# Side-chain swaps in a minibinder against a DUF3558 family protein

The target was a DUF3558 family protein from Rhodococcus corynebacterioides.

Target sequence: MAELWDPCSLPAEALEGVGVEPGVVDSTDEVLEPSARWRTCSFRGSNSVRWTIYSTDTSYADVRTSPSAREPRDTNIGDRDAVIYKGPADPVLAECFVALPTSTGAVELKIADTDGEADWLELCTRAESTARALLPYLPR

Starting minibinder: DEEIKKKQKELLEMFEDYLEKNPKNIDKLYNVLDLAEGMLSYGIIDEEEYNKIEEKIKELLKKN

Backbone model:
């Protein structure tokens, strides 16, 4: 199994600190096991948003240049490199991603607006803020 | 190559079947979207394949 960090392992205190309901939905490991070089965990947030955290063995450079990484903006979260991006074109939901490199690949945080009220700038600001708050719990 | 494409096709069929079994469960539709986006980001599927899954999810969401 893997040496990949499991985002469902985030402790309750970390989740409470960023206003996320503990409500784990992990449907991928049972269905997509053979090629799944990633782990994922989804959470409910305030104002009808959905958070999803990915842990992958795909390199940060490859994530950053994928077709999903549209309009990427390089930044720093604490002392760590990060990229913020909008995700695939013509999306089902308005969403924003923050990705950070790890020693085994990358971690991504995604916020998605299920209600259609939030704008992209707000979503990306929340994603960056949340990544900063979670930083002590994320793998290096 | 051919093994990767075969696995890719099997994964897409699994997604479509999962969506057909759960057409009204909004959380499960979003789970499939999350997985498909991950597969696109990690190079497991291409944009054409991703768009097929996305369009199915959009269709099902309209019915809810």
């Amino acid at each position: 199994m893997a040496e990949l960090w499991d985002p469902c392992s985030l402790p309750a205190e970390a989740l409470e600190g960023v206003g996320v309901e503990p409500g784990v939905v992990d449907s991928t490991d049972e269905v997509l096991e053979p090629s799944a070089r990633w782990r994922t965990c989804s959470f409910r947030g305030s104002n009808s948003v959905r958070w999803t955290i990915y842990s992958t063995d795909t390199s940060y450079a490859d994530v950053r240049t994928s077709p999903s990484a549209r309009e990427p903006r390089d930044t720093n979260i604490g002392d760590r490199d990060a990229v913020i991006y909008k995700g695939p074109a013509d999306p089902v939901l308005a969403e924003c991603f923050v990705a950070l490199p790890t020693s085994t690949g990358a971690v991504e945080l995604k916020i998605a607006d299920t209600d259609g009220e939030a704008d992209w700038l707000e979503l990306c600001t929340r994603a960056e803020s949340t990544a900063r708050a979670l930083l002590p719990y994320l793998p290096r | 190559d051919e093994e990767i494409k075969k696995k890719q096709k099997e994964l897409l069929e699994m997604f479509e079947d999962y969506l057909e079994k759960n057409p009204k469960n909004i959380d499960k539709l979003y789970n499939v979207l999350d997985l498909a986006e991950g597969m696109l980001s990690y190079g497991i599927i291409d944009e054409e394949e991703y768009n097929k899954i996305e369009e199915k999810i959009k269709e099902l969401l309209k019915k809810n």

All structures and binding outcomes described here were predicted by computation, and none was measured.

## I to V at position 44

Swapping I to V at position 44, in a binder loop, was predicted to be neutral. Both side chains rested against the target's W38, so the extra carbon of isoleucine appeared to add little. The starting design remained the baseline.

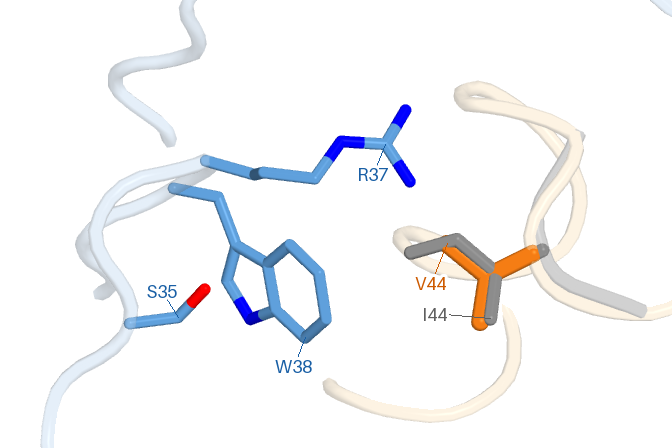
I to V at position 44 near the target's R37 and W38, with the old side chain gray, the new one orange and target residues blue. Throughout, dashed lines are the polar contacts of just the one model drawn; the discussion ignores those that don't recur across predictions.

## D to F at position 34

The swap of D to F at position 34, in the binder's second helix, was predicted to be severely damaging and was rejected. D34 had formed salt bridges with the target's R50 and K110 and hydrogen bonds with S42, T52 and the backbone of Y54. The variant could not be placed reliably on the target, leaving its contacts unknown. A bulky, uncharged ring was presumably unable to replace a carboxylate in this polar site.

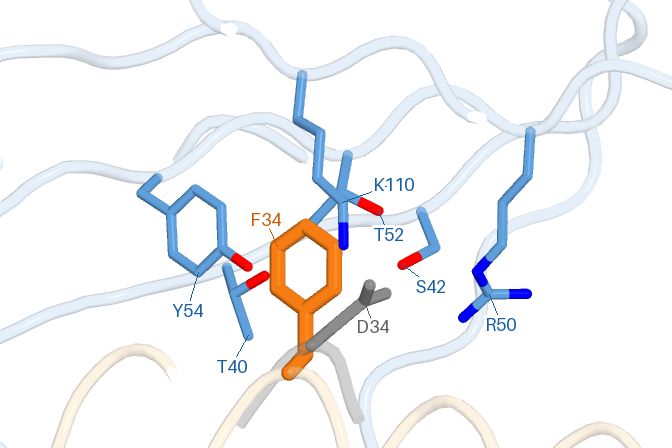
D to F at position 34, overlaid on the earlier design's pose, with the target's R50, T52, Y54 and K110.

## N to F at position 31 and Y to W at position 42

With N to F at position 31 and Y to W at position 42, both in the second helix, the modelled interface improved, and this variant became the baseline. N31 had hydrogen-bonded to the target's R50, whereas F31 spread across D26, S27, T28, V31, T40 and S42. The binder's W42 kept the tyrosine's contacts with target residues W38, Y54, T56 and T58 and its hydrogen bond to E108, but lost touch with V63. Broader aromatic coverage was a plausible cause, although neither swap could be credited alone.

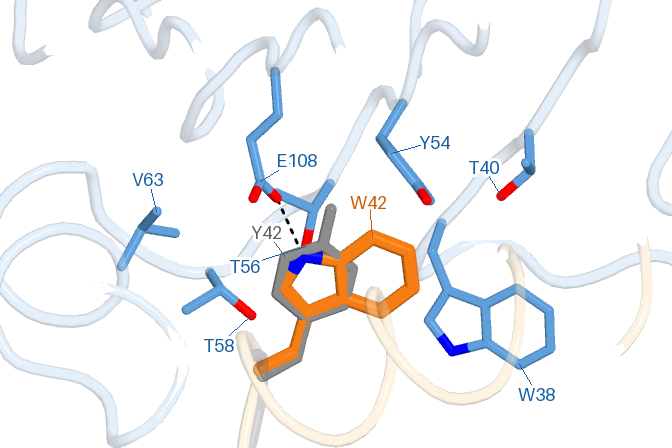
Y to W at position 42 among the target's W38, Y54, T56, T58 and E108.

## L to M at position 35 and M to S at position 39

Combining L to M at position 35 with M to S at position 39 was predicted to be tolerated, and the baseline stood. On the second helix, L35 had touched the target's V31, L32 and T40, while M35 reached T28 and V31. S39 only grazed the target's W38, against which methionine had rested. Unless the swaps offset each other, neither original side chain seemed essential.

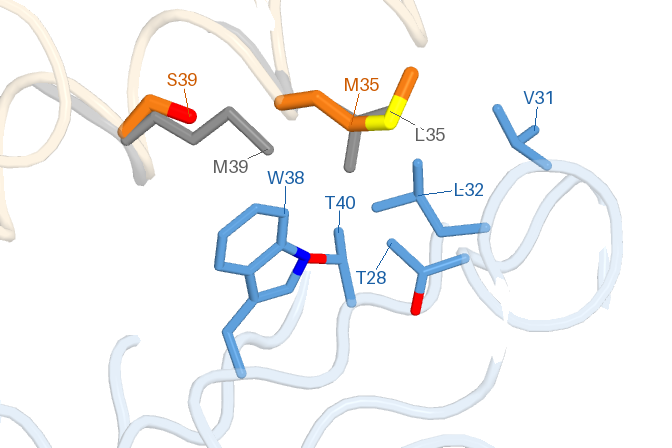
L to M at position 35 and M to S at position 39 beside the target's T28, V31, L32, W38 and T40.

## W to H at position 42

Replacement of W with H at position 42 was predicted to weaken binding and was not kept. Histidine stayed against the target's T56 and T58 and hydrogen-bonded to T58, but lost the contacts with W38 and Y54 and the bond to E108. The smaller ring probably could not span the site.

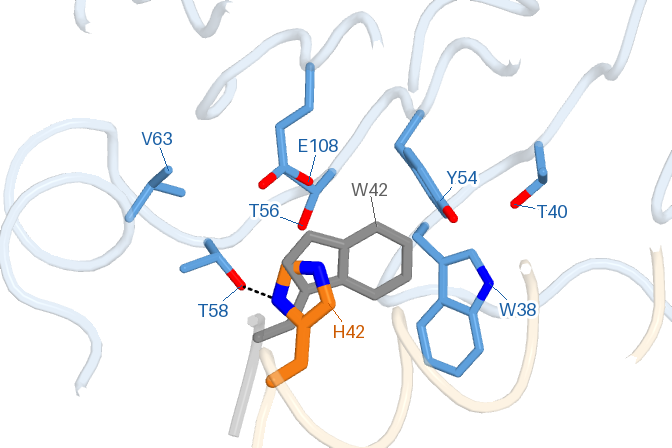
W to H at position 42 with the target's W38, Y54, T56, T58 and E108.

## E to L at position 37

The modelled interface deteriorated on swapping E to L at position 37, so glutamate was retained. Both residues reached from the second helix to the target's P88 and F97. Leucine removed a potential repulsion from the target's E95 but also the salt bridge to K110, and the binder's L40 and S41 changed partners. The result suggested that the salt bridge was worth more than relief from the nearby negative charge.

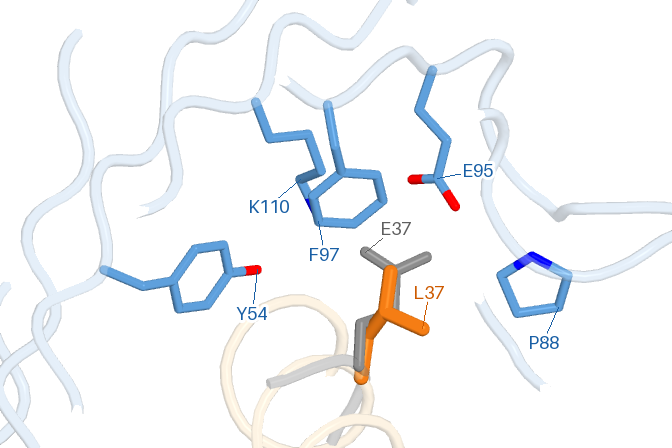
E to L at position 37 near the target's P88, E95, F97 and K110.

## Y to F at position 30

Changing Y to F at position 30, in the second helix, was predicted to be harmless and left the baseline in place. Either ring lay against the target's R50, L93 and T114, which implied that the hydroxyl was dispensable.

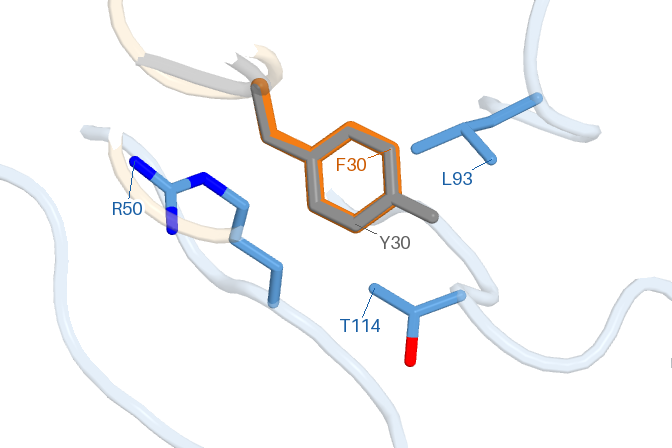
Y to F at position 30 beside the target's R50, L93 and T114.

## E to A at position 54

In the third helix, E to A at position 54 was predicted to be neutral and was not carried forward. Alanine scarcely reached the target's V92, which glutamate had contacted. Meanwhile the binder's K58 gained a hydrogen bond to the backbone of target D90, and the binder's L33 met target L93, possibly compensating for the loss.

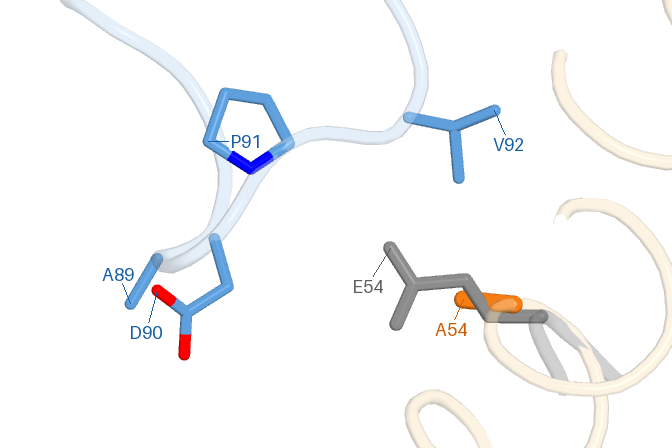
E to A at position 54 near the target's D90, P91 and V92.

## F to E at position 31 and W to L at position 42

Together, F to E at position 31 and W to L at position 42 were predicted to be strongly deleterious, and both were discarded. E31 merely brushed the target's D26, T28 and R50, giving up the broad coverage of phenylalanine and bringing a negative charge near D26. L42 touched the target's T56 and made a backbone hydrogen bond with T58, but lacked the links to W38, Y54 and E108. The binder's K28 also lost its salt bridges to target D26 and E30. Removing both aromatic side chains probably explained the decline, though their shares could not be separated.

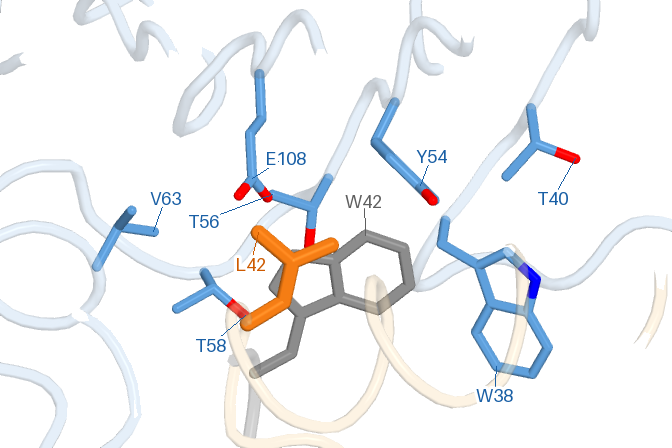
W to L at position 42 with the target's W38, Y54, T56, T58 and E108.

## L to E at position 35 and E to T at position 54

The pairing of L to E at position 35 with E to T at position 54 was predicted to be advantageous and became the baseline. E35 gave up leucine's contacts with the target's V31 and L32, stayed against T40, and formed hydrogen bonds with T28, W38 and T40. T54 touched the target's V92, as glutamate had. The threonine hydroxyls and indole NH of the target offered a chemical reason to prefer a polar residue at 35, but this variant did not isolate that effect.

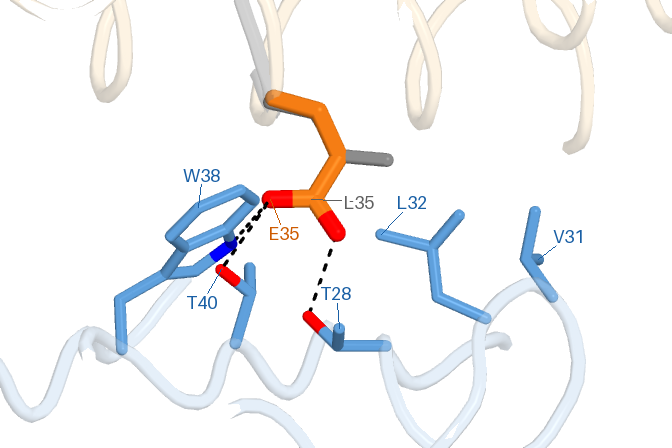
L to E at position 35 among the target's T28, V31, L32, W38 and T40.

## F to Y at position 31

The swap of F to Y at position 31 was predicted to be tolerated without advantage, and phenylalanine stayed. Tyrosine still covered the target's D26, S27, T28 and V31, although it no longer met T40 or S42. The ring's contact with that shared patch appeared to matter more than the hydroxyl.

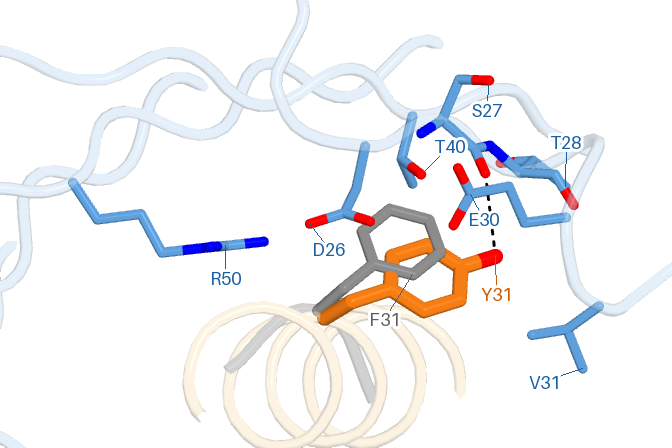
F to Y at position 31 beside the target's D26, S27, T28 and V31.

## L to N at position 33 and W to T at position 42

A variant carrying L to N at position 33 and W to T at position 42 was predicted to be harmful and was set aside. On the second helix, N33 kept leucine's contact with the target's V92 but not with L93. T42 made only glancing contact with the target's R37, T56 and T58, and lost W38, Y54 and E108. This agreed with the other small residues tried at 42, although reduced hydrophobic contact at 33 may have contributed.

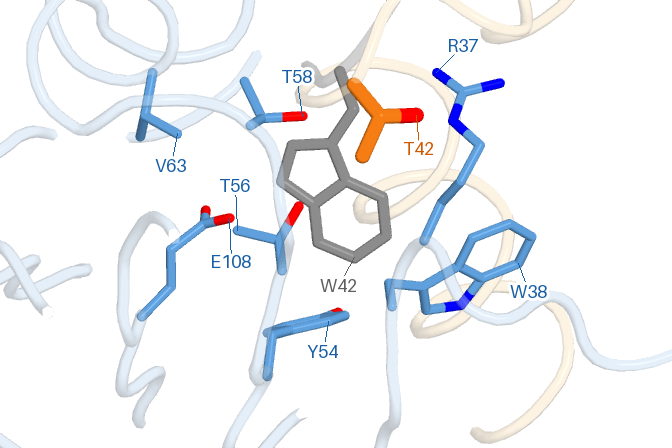
W to T at position 42 with the target's R37, W38, Y54, T56, T58 and E108.

## E to Q at position 35

Swapping E to Q at position 35 was predicted to strengthen binding, giving a new baseline. Glutamine kept the hydrogen bonds to the target's W38 and T40 but not to T28. The binder's F15 gained contact with target W38, while a salt bridge from binder D27 to target R50 disappeared. These contacts did not clearly explain the gain. One possibility was that a neutral amide cost less to shield from water than a carboxylate with no positive partner.

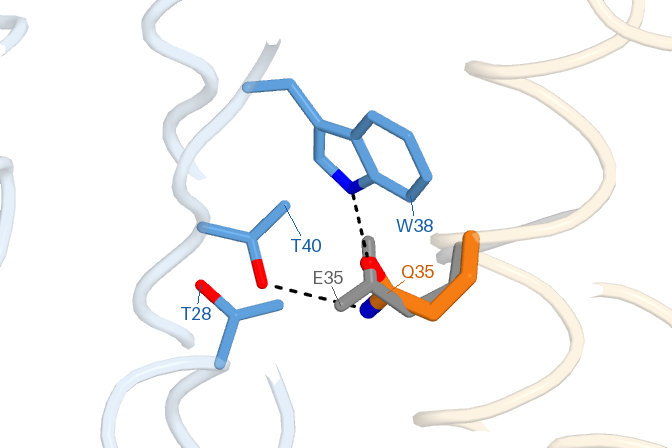
E to Q at position 35 near the target's T28, W38 and T40.

## S to I at position 41

The change of S to I at position 41, in the second helix, was predicted to be beneficial and was adopted into the baseline. Isoleucine preserved the backbone hydrogen bond with the target's S66 and added contacts with Y85, P88 and F97. The binder's E37 also regained contact with target F97. The branched hydrocarbon probably filled a hydrophobic site that serine had left open.

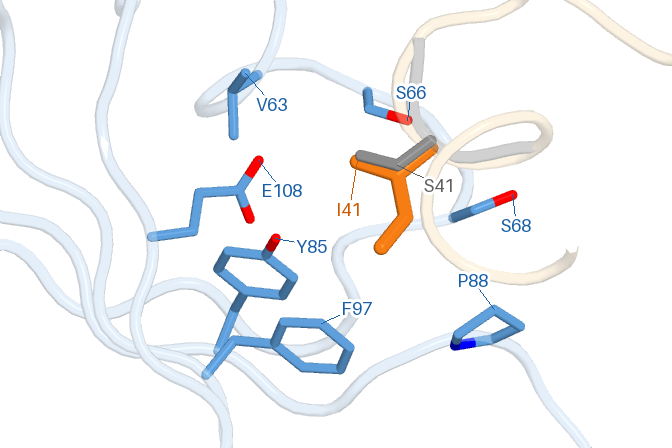
S to I at position 41 among the target's S66, Y85, P88 and F97.

## D to E at position 34

Lengthening D to E at position 34 was predicted to be neutral, and aspartate was kept. Glutamate maintained the salt bridge to the target's R50 and the hydrogen bonds with T52 and the Y54 backbone. It lost the bridge to K110 but gained a hydrogen bond to S42. The site thus seemed to accept a carboxylate of either length.

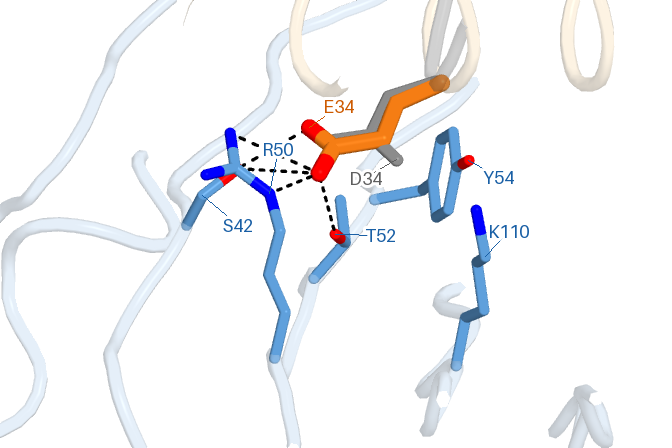
D to E at position 34 with the target's S42, R50, T52, Y54 and K110.

## M to F at position 39

With M to F at position 39, the modelled interface deteriorated, and the swap was dropped. Phenylalanine touched the target's L32 as well as W38, but W38 lost its contacts with the binder's L11 and F15 and its hydrogen bond to Q35. Since serine had been tolerated here in a paired swap, the likely problem was a rigid ring crowding out neighbouring interactions.

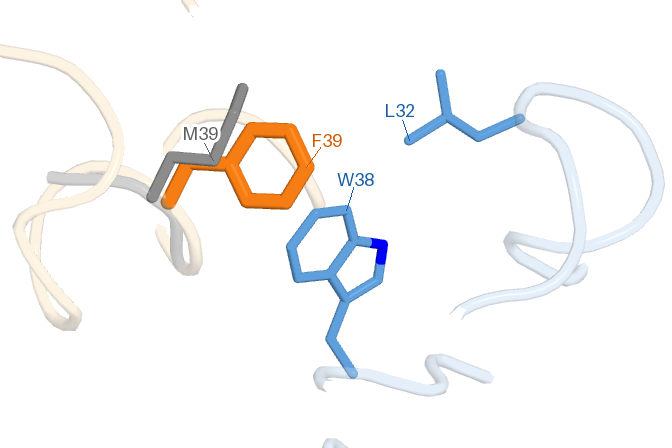
M to F at position 39 beside the target's L32 and W38.

## The final design and the target's preferences

The best design carried F31, Q35, I41, W42 and T54 in place of the starting residues, and was predicted to bind far more strongly, with a confidently modelled interface.

Final minibinder: DEEIKKKQKELLEMFEDYLEKNPKNIDKLYFVLDQAEGMLIWGIIDEEEYNKITEKIKELLKKN

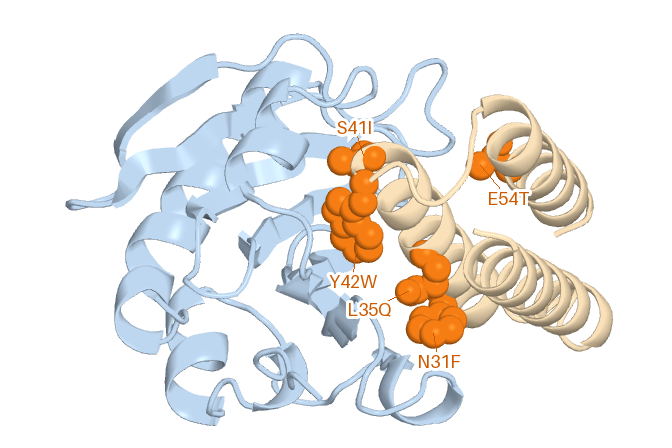
The final complex, with the target pale blue, the binder pale orange and side chains that differ from the start as orange spheres.

The predictions favored an interface carried by the binder's second helix. At its polar centre, they called for D or E at 34, facing the target's R50 and T52, and for E rather than L at 37, paired with K110. Position 35 did best with a neutral amide bonded to the target's W38 and T40. Around this centre, the models favored F or Y at 31 over the target's D26 to V31 stretch, a hydrophobic isoleucine at 41 against Y85, P88 and F97, and a large aromatic at 42 that reached W38 and Y54 and hydrogen-bonded to E108.

Binder positions 30, 44 and 54 tolerated the modest changes tried. The predictions argued against replacing the acids at 34 or 37 with hydrophobic residues, shrinking the side chain at 42, or placing a bulky ring at 39, where it appeared to disturb other contacts with the target's W38.